# Side-chain substitutions in a nanobody against a rhodanese domain-containing protein

## The target surface

The nanobody covers a helical surface that mixes small hydrophobic side chains with acidic ones. The target is a rhodanese domain-containing protein from Eubacteriales, and its sequence here may represent a single domain. Every structure and every effect on binding described below is predicted by computation, not measured.

Target sequence: MREEKLLNYLKTSCHGRENRKSGRELARTLGIHVKDLQKLVKRLRKKKKPIASDQYGYYYAATAAELCDSMDFLQGMADGLMEDIRNMRGSLNSYREKEGEQNG

Starting nanobody sequence: QVQLVESGGGLVQAGGSLRLSCAASGSISSILFAGWYRQAPGKQREVVATSVIGGPPDYADSVKGRFTISRDNDKNTVDLQMNNLKPEDTADYYCRARITLVSGGSGSYWGQGTQVTVSS

Predicted starting complex, target first:
Amino acid sequence: MREEKLLNYLKTSCHGRENRKSGRELARTLGIHVKDLQKLVKRLRKKKKPIASDQYGYYYAATAAELCDSMDFLQGMADGLMEDIRNMRGSLNSYREKEGEQNG
Amino acid sequence: QVQLVESGGGLVQAGGSLRLSCAASGSISSILFAGWYRQAPGKQREVVATSVIGGPPDYADSVKGRFTISRDNDKNTVDLQMNNLKPEDTADYYCRARITLVSGGSGSYWGQGTQVTVSS
Repeated sequence: MREEKLLNYLKTSCHGRENRKSGRELARTLGIHVKDLQKLVKRLRKKKKPIASDQYGYYYAATAAELCDSMDFLQGMADGLMEDIRNMRGSLNSYREKEGEQNG
Repeated sequence: QVQLVESGGGLVQAGGSLRLSCAASGSISSILFAGWYRQAPGKQREVVATSVIGGPPDYADSVKGRFTISRDNDKNTVDLQMNNLKPEDTADYYCRARITLVSGGSGSYWGQGTQVTVSS
């Protein structure tokens, strides 16, 4: 029900990148919390609906190119997280050096 | 380690033709999406033509009937045949592809671009 309402709203009012709307605006329009909106978007994407997003909001992709733009945006966020994990892994070395010495 | 290399750009008179080619190198399993984009001086980059694996090509209105995108999955190339060229087609042309690697991952790649100049 809420998922179908979101899908229909995106298809009719947010079709194409130029008509994107922020998560806050979408959540307000549907009367839901932003966290619930994010869950609905994930479910629609699992159903292969072309729900695109960028740093400014969500839209129903009008073309394959727009969908690919959104995939690149999401990939960039994922790459940033992977970089953070790699940097944190390097920090483990400081705990290895503390082994064996008390005044460290 | 996928690389996209464009070729075929140059100077041509209005009404003429050019064929752009985009060669993808690396351990490529498939090209899921490929597109030609262009950016004229002082303008935003725009989509010219796209090809989704298994689907029909799509074109910007400004090039329909004049441009044809084609791909050769054996050679991993994506070509853009440009006919009846106009001065407003003058731009840097870029190849873009979303590619599945033999290793199992996928990624999005851009070429460096090739310049097309159409003189009147």

Numbering is sequential along each chain, with no antibody numbering scheme. At the start, Phe33 in the binder's CDR1 loop rests on target Ala64, Ala65 and Cys68. From CDR3, Arg96, Arg98 and Ser108 converge on target Asp72. All substitutions are in the binder, and each variant is compared with the running best, initially the starting nanobody.

## Contacts around target Cys68 and Asp72

The first variant has leucine in place of Phe33 and lysine in place of Arg96. The phenylalanine covers target Ala64, Ala65 and Cys68. The arginine lies against Cys68, hydrogen-bonds to its backbone and forms salt bridges with target Asp69 and Asp72. The pair is predicted to weaken binding greatly. No reliable binding orientation emerges, and the loss cannot be assigned to either substitution from this variant alone.

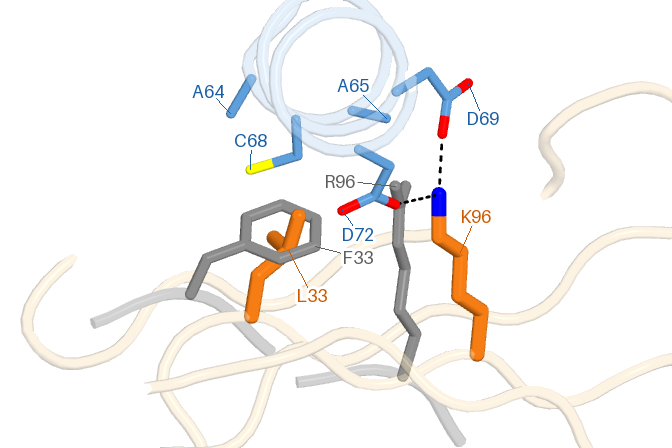
Leucine in place of Phe33 and lysine in place of Arg96, with old side chains gray, new ones orange and target Ala64, Ala65, Cys68, Asp69 and Asp72 blue. Only one of the repeated predictions is pictured each time, with dashes for its possible hydrogen bonds; only those that persist from model to model count as bonds in the text.

Next come leucine in place of Arg98, which touches target Met71 and pairs with Asp72, and lysine in place of Ser108, which hydrogen-bonds to that aspartate. Predicted binding weakens sharply, and the complex cannot be modelled with confidence. Although lysine could complement an acid, it may be too long for the serine's place.

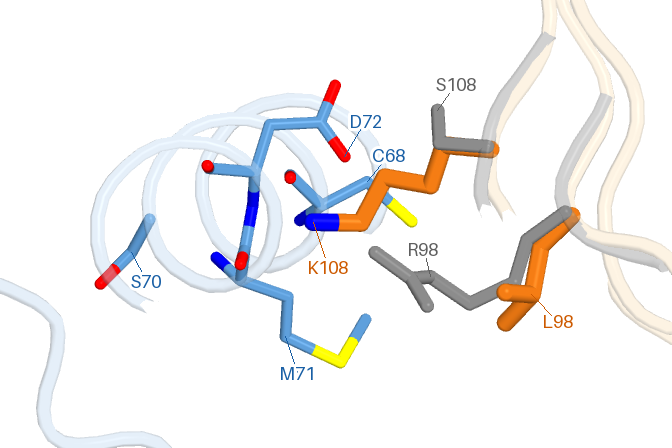
Leucine in place of Arg98 and lysine in place of Ser108, laid onto the earlier design's pose beside target Cys68, Ser70, Met71 and Asp72.

The same partners of target Asp72 change again, with glutamine in place of Arg98 and glutamate in place of Ser108. This too is predicted to weaken binding severely, leaving the nanobody's placement uncertain. Removing a positive charge while adding a negative one near an aspartate plausibly causes repulsion.

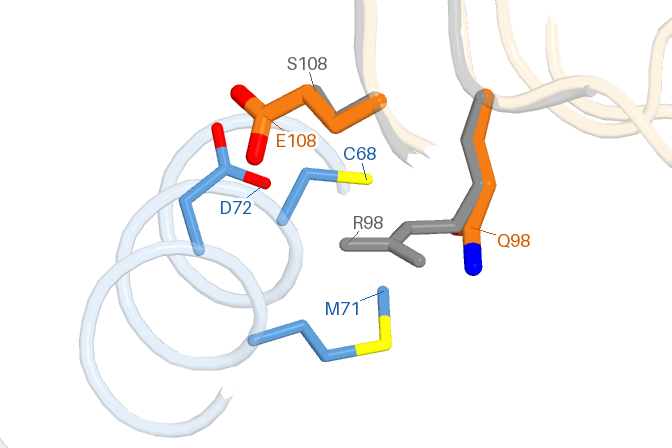
Glutamine in place of Arg98 and glutamate in place of Ser108, laid onto the earlier design's pose beside target Cys68, Met71 and Asp72.

## CDR1, CDR2 and their CDR3 neighbours

Another variant carries methionine in place of Ala34 in CDR1 and leucine in place of Ile53 in CDR2. Neither original residue touches the target consistently. Together the substitutions are predicted to strengthen binding, and both enter the running best. The new side chains also lack stable contact with the target, so the interface contacts do not explain the gain. An effect on the nanobody's own packing is possible.

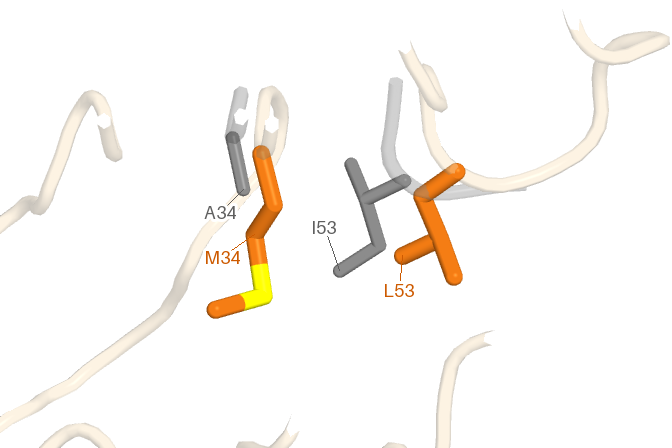
Methionine in place of Ala34 and leucine in place of Ile53, with no target residue close enough to be drawn.

Lysine in place of Phe33 is then combined with alanine in place of Ser108. The old residues provide the packing on target Ala64, Ala65 and Cys68 and a hydrogen bond to Asp72, respectively. The variant is predicted to weaken binding substantially and yields no dependable complex. A charge on the hydrophobic patch and the loss of the serine hydroxyl could each contribute.

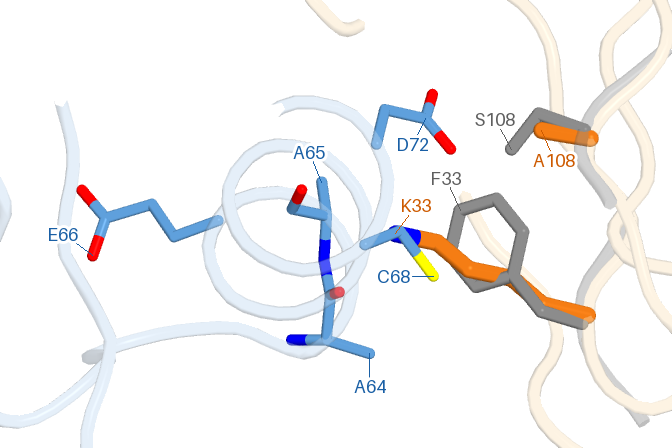
Lysine in place of Phe33 and alanine in place of Ser108, laid onto the earlier design's pose beside target Ala64, Ala65, Glu66, Cys68 and Asp72.

Isoleucine in place of Phe33, together with lysine in place of Arg96, alters the cover over the target's alanines and the residue linking Cys68, Asp69 and Asp72. The combination is predicted to weaken binding. Isoleucine reaches only Cys68, while lysine keeps the salt bridges but neither packs nor hydrogen-bonds at Cys68. Binder Arg98 also leaves target Met71. Binder Tyr37 gains packing and a hydrogen bond with target Asp69, and binder Asp58 settles against target Thr63, but these apparently do not compensate.

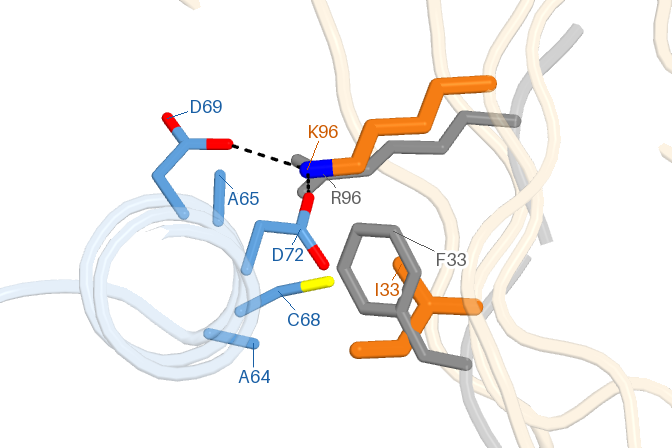
Isoleucine in place of Phe33 and lysine in place of Arg96, with target Ala64, Ala65, Cys68, Asp69 and Asp72.

## Binder positions 96 and 98

Asparagine in place of Arg96 changes only the side chain that spans target Cys68, Asp69 and Asp72. A large weakening of binding is predicted, with no well-defined docking arrangement. Short and neutral, asparagine cannot form salt bridges and probably lacks the reach to replace the other contacts.

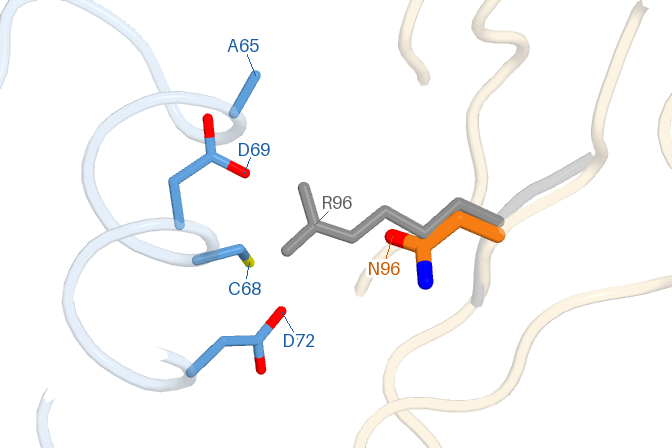
Asparagine in place of Arg96, with target Ala65, Cys68, Asp69 and Asp72.

Tyrosine in place of Arg98 puts an aromatic ring where the arginine lies on target Met71 and pairs with Asp72. This is predicted to strengthen binding, and the variant becomes the running best. The salt bridge is gone, but the tyrosine packs against both Cys68 and Met71, and binder Ser108 adds a backbone hydrogen bond to Asp72. A broad ring seems to suit these sulfur-containing side chains, while the aspartate still has binder Arg96 as a charged partner.

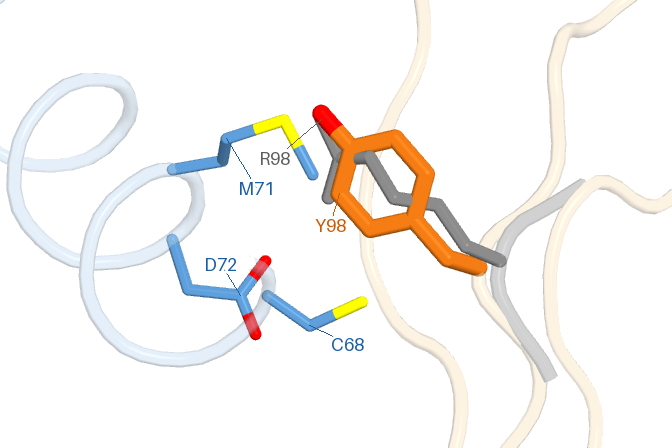
Tyrosine in place of Arg98, with target Cys68, Met71 and Asp72.

The following variant has proline in place of Val52, which only grazes target Ala64, and phenylalanine in place of Tyr98, which covers Cys68 and Met71. It is predicted to weaken binding. Yet proline packs on Ala64, and phenylalanine retains the tyrosine's contacts and adds Asp72, so lost contacts are not the explanation. The proline may strain CDR2, or the tyrosine hydroxyl may matter.

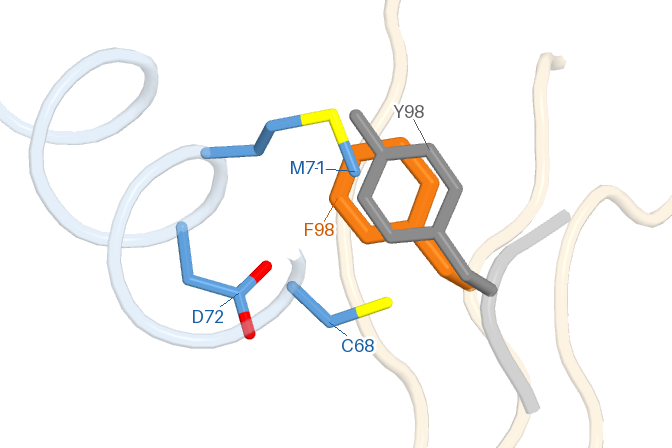
Phenylalanine in place of Tyr98, with target Cys68, Met71 and Asp72.

Lysine in place of Arg96 now appears alone, preserving the charge of the residue that engages target Cys68, Asp69 and Asp72. The substitution is predicted to weaken binding greatly. The salt bridges survive, but the packing and backbone hydrogen bond at Cys68 do not. Binder Tyr98 also loses Cys68, and binder Ser108 loses its backbone bond to Asp72, although binder Val47 gains contact with target Ala65. Charge alone thus appears insufficient: arginine's flat guanidinium group can pack and donate hydrogen bonds in several directions at once.

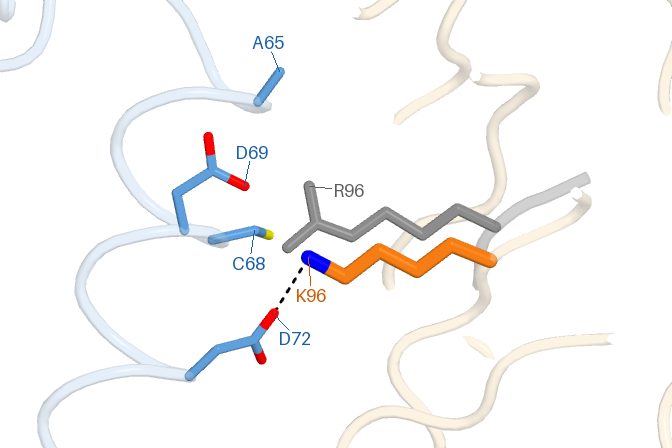
Lysine in place of Arg96, with target Ala65, Cys68, Asp69 and Asp72.

## The hydrophobic patch and its borders

Tyrosine in place of Phe33 adds a hydroxyl to the ring over target Ala64, Ala65 and Cys68. It comes with asparagine in place of Ser108, whose side chain and backbone both bond to target Asp72. Predicted binding weakens markedly, and no trustworthy orientation is found. Both replacements are larger, so crowding at either site is a possible cause.

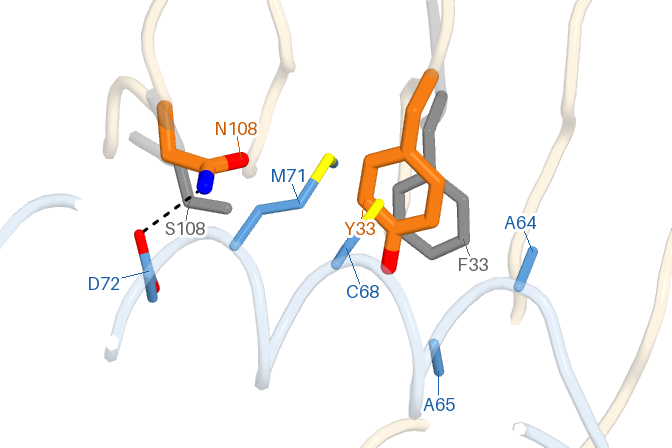
Tyrosine in place of Phe33 and asparagine in place of Ser108, with target Ala64, Ala65, Cys68, Met71 and Asp72.

Tryptophan in place of Phe33, on the same patch, is paired with glutamine in place of Asp58, a CDR2 residue that just brushes target Thr63. The pair is predicted to weaken binding heavily, and the modelled complex is again unreliable. Because the aspartate makes so little contact, the bulky indole is the likelier cause, though it is not tested alone.

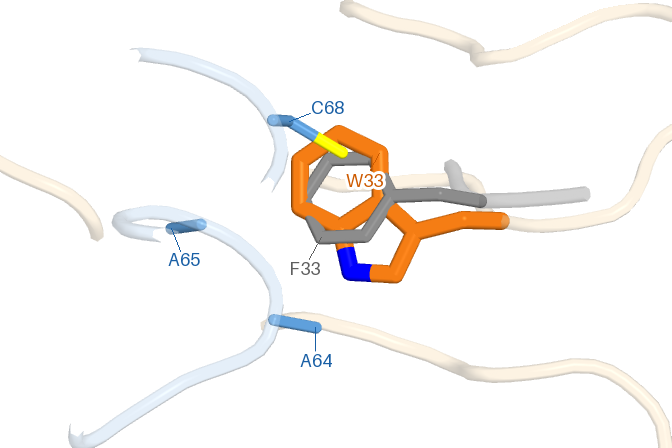
Tryptophan in place of Phe33, with target Ala64, Ala65 and Cys68.

Valine in place of Tyr98 shrinks the side chain lying across target Cys68 and Met71. It is predicted to weaken binding by a wide margin. Valine touches only Met71, and the backbone hydrogen bond from binder Ser108 to target Asp72 disappears. Hydrophobicity alone seems inadequate here, as the ring's breadth probably both covers Cys68 and helps position the loop.

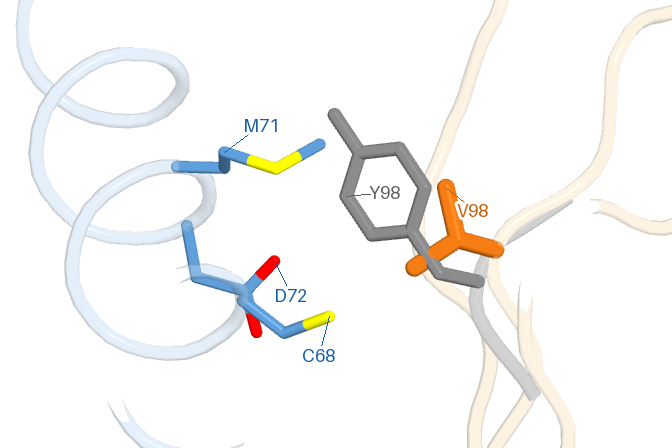
Valine in place of Tyr98, with target Cys68, Met71 and Asp72.

## The CDR3 loop near target Gln75

Glycine in place of Ser106 removes the side chain of a residue in glancing contact with target Gln75. Predicted binding is essentially unchanged, and the running best keeps its serine. Glycine makes the same marginal contact, suggesting that this hydroxyl contributes little.

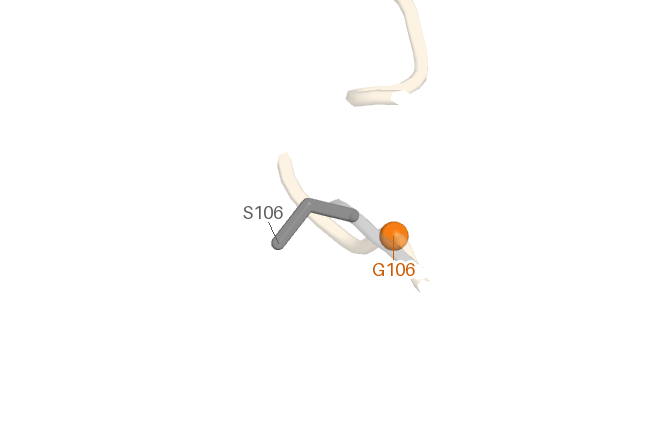
Glycine in place of Ser106, with no target residue close enough to be drawn.

On either side, the next variant has isoleucine in place of Gly105 and arginine in place of Gly107. The former glycine has no persistent target contact, and the latter only skims target Asp72. These substitutions are predicted to strengthen binding, and both are carried forward. Isoleucine lightly touches target Gln75, while arginine lies along Gln75 and forms a salt bridge with target Asp79. This extension along the helix plausibly accounts for the gain, although replacing glycines may also stiffen the loop, and neither substitution is isolated.

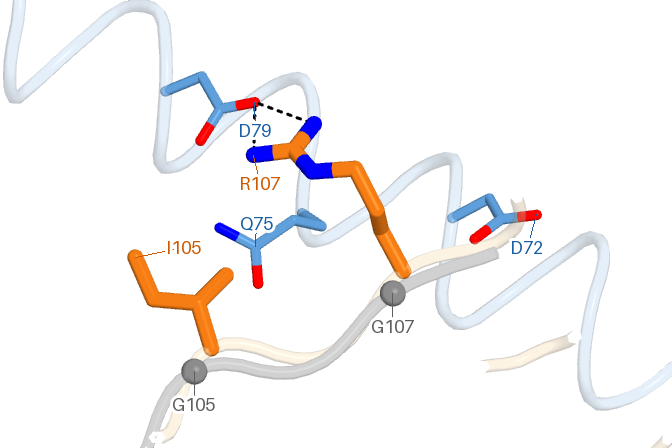
Isoleucine in place of Gly105 and arginine in place of Gly107, with target Asp72, Gln75 and Asp79.

## Positions facing target Ala64 and Cys68

Leucine in place of Phe33 returns, now with glycine in place of Ser106. The phenylalanine covers target Ala64, Ala65 and Cys68, and the serine is at the fringe of Gln75. No appreciable change in binding is predicted, and the running best stands. Leucine gives up Ala65 but keeps Ala64 and Cys68, and glycine stays peripheral. New packing of binder Val52 on target Ala64 and binder Tyr98 on target Asp72 may offset the smaller side chain.

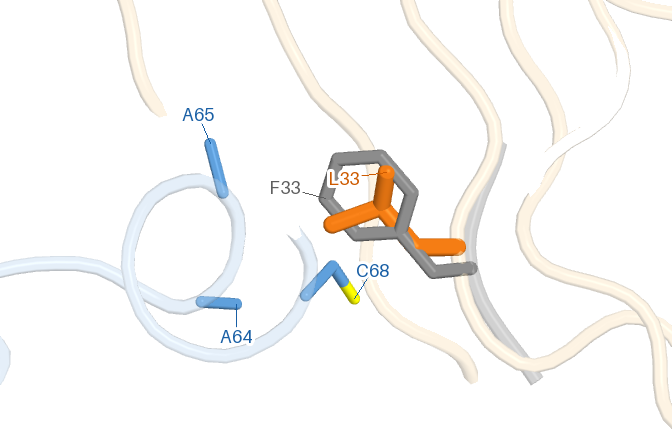
Leucine in place of Phe33, with target Ala64, Ala65 and Cys68.

Proline in place of Val52, at the edge of target Ala64, is combined with aspartate in place of Tyr98, which rests on Cys68 and Met71. The prediction is a severe weakening of binding, with no credible docked structure. Aspartate removes the ring and brings a negative charge near target Asp72, both probably costly, and the proline may add to the loss.

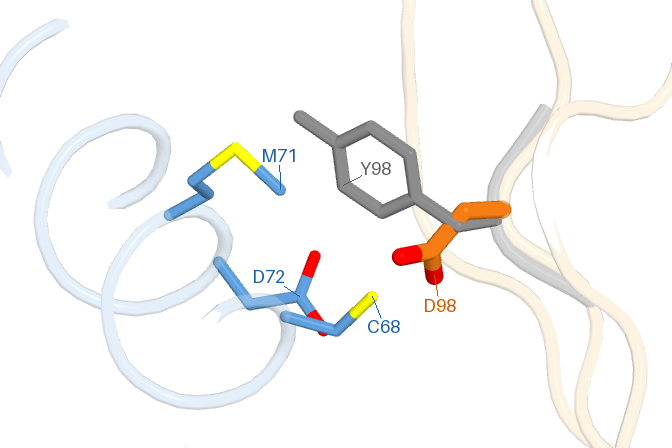
Aspartate in place of Tyr98, laid onto the earlier design's pose beside target Cys68, Met71 and Asp72.

Isoleucine in place of Ser30, which makes no regular contact with the target, accompanies leucine in place of Phe33 over target Ala64, Ala65 and Cys68. Binding is predicted to stay about the same, so neither is adopted. Isoleucine remains off the interface, leucine again holds Ala64 and Cys68, and binder Tyr98 gains target Asp72. Leucine therefore appears tolerable in this background, which suggests that the first variant's loss owed much to its lysine at position 96.

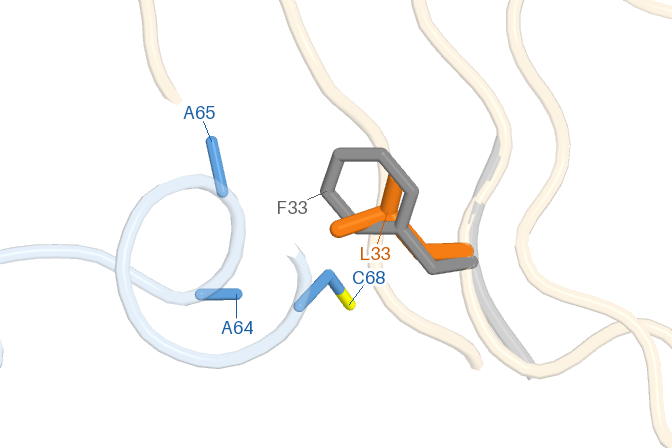
Leucine in place of Phe33, with target Ala64, Ala65 and Cys68.

## The complex and the target's preferences

The best design overall has methionine in place of Ala34, leucine in place of Ile53, tyrosine in place of Arg98, isoleucine in place of Gly105 and arginine in place of Gly107. It is predicted to bind far more strongly than the starting nanobody, and its interface is modelled with confidence.

Final nanobody sequence: QVQLVESGGGLVQAGGSLRLSCAASGSISSILFMGWYRQAPGKQREVVATSVLGGPPDYADSVKGRFTISRDNDKNTVDLQMNNLKPEDTADYYCRAYITLVSGISRSYWGQGTQVTVSS

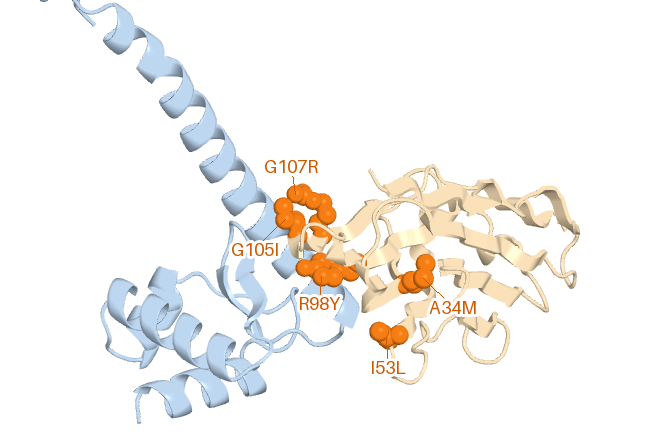
The whole final complex, with the target pale blue, the binder pale orange and side chains that differ from the start as orange spheres.

The predictions favor a binder that covers the target's hydrophobic patch and meets the aspartates along the helix with arginines and hydrogen-bond donors. Binder position 33 suits a medium-to-large nonpolar side chain, phenylalanine or, in the later background, leucine, over target Ala64 and Cys68. Position 96 calls specifically for arginine, which packs on target Cys68 while pairing with Asp69 and Asp72. Position 98 does best with tyrosine across target Cys68 and Met71. Arginine at 107, introduced with isoleucine at 105, reaches target Gln75 and Asp79, and serine at 108 hydrogen-bonds to target Asp72. Met34 and Leu53 in the binder are favored as a pair despite making no steady target contact.

The predictions argue most directly against lysine or asparagine at binder position 96 and valine at 98. With less certainty, because these changes come only in pairs, they also disfavor acidic residues near target Asp72, proline at binder position 52, any tested replacement of binder Ser108, and lysine, isoleucine or a ring larger than phenylalanine's at binder position 33.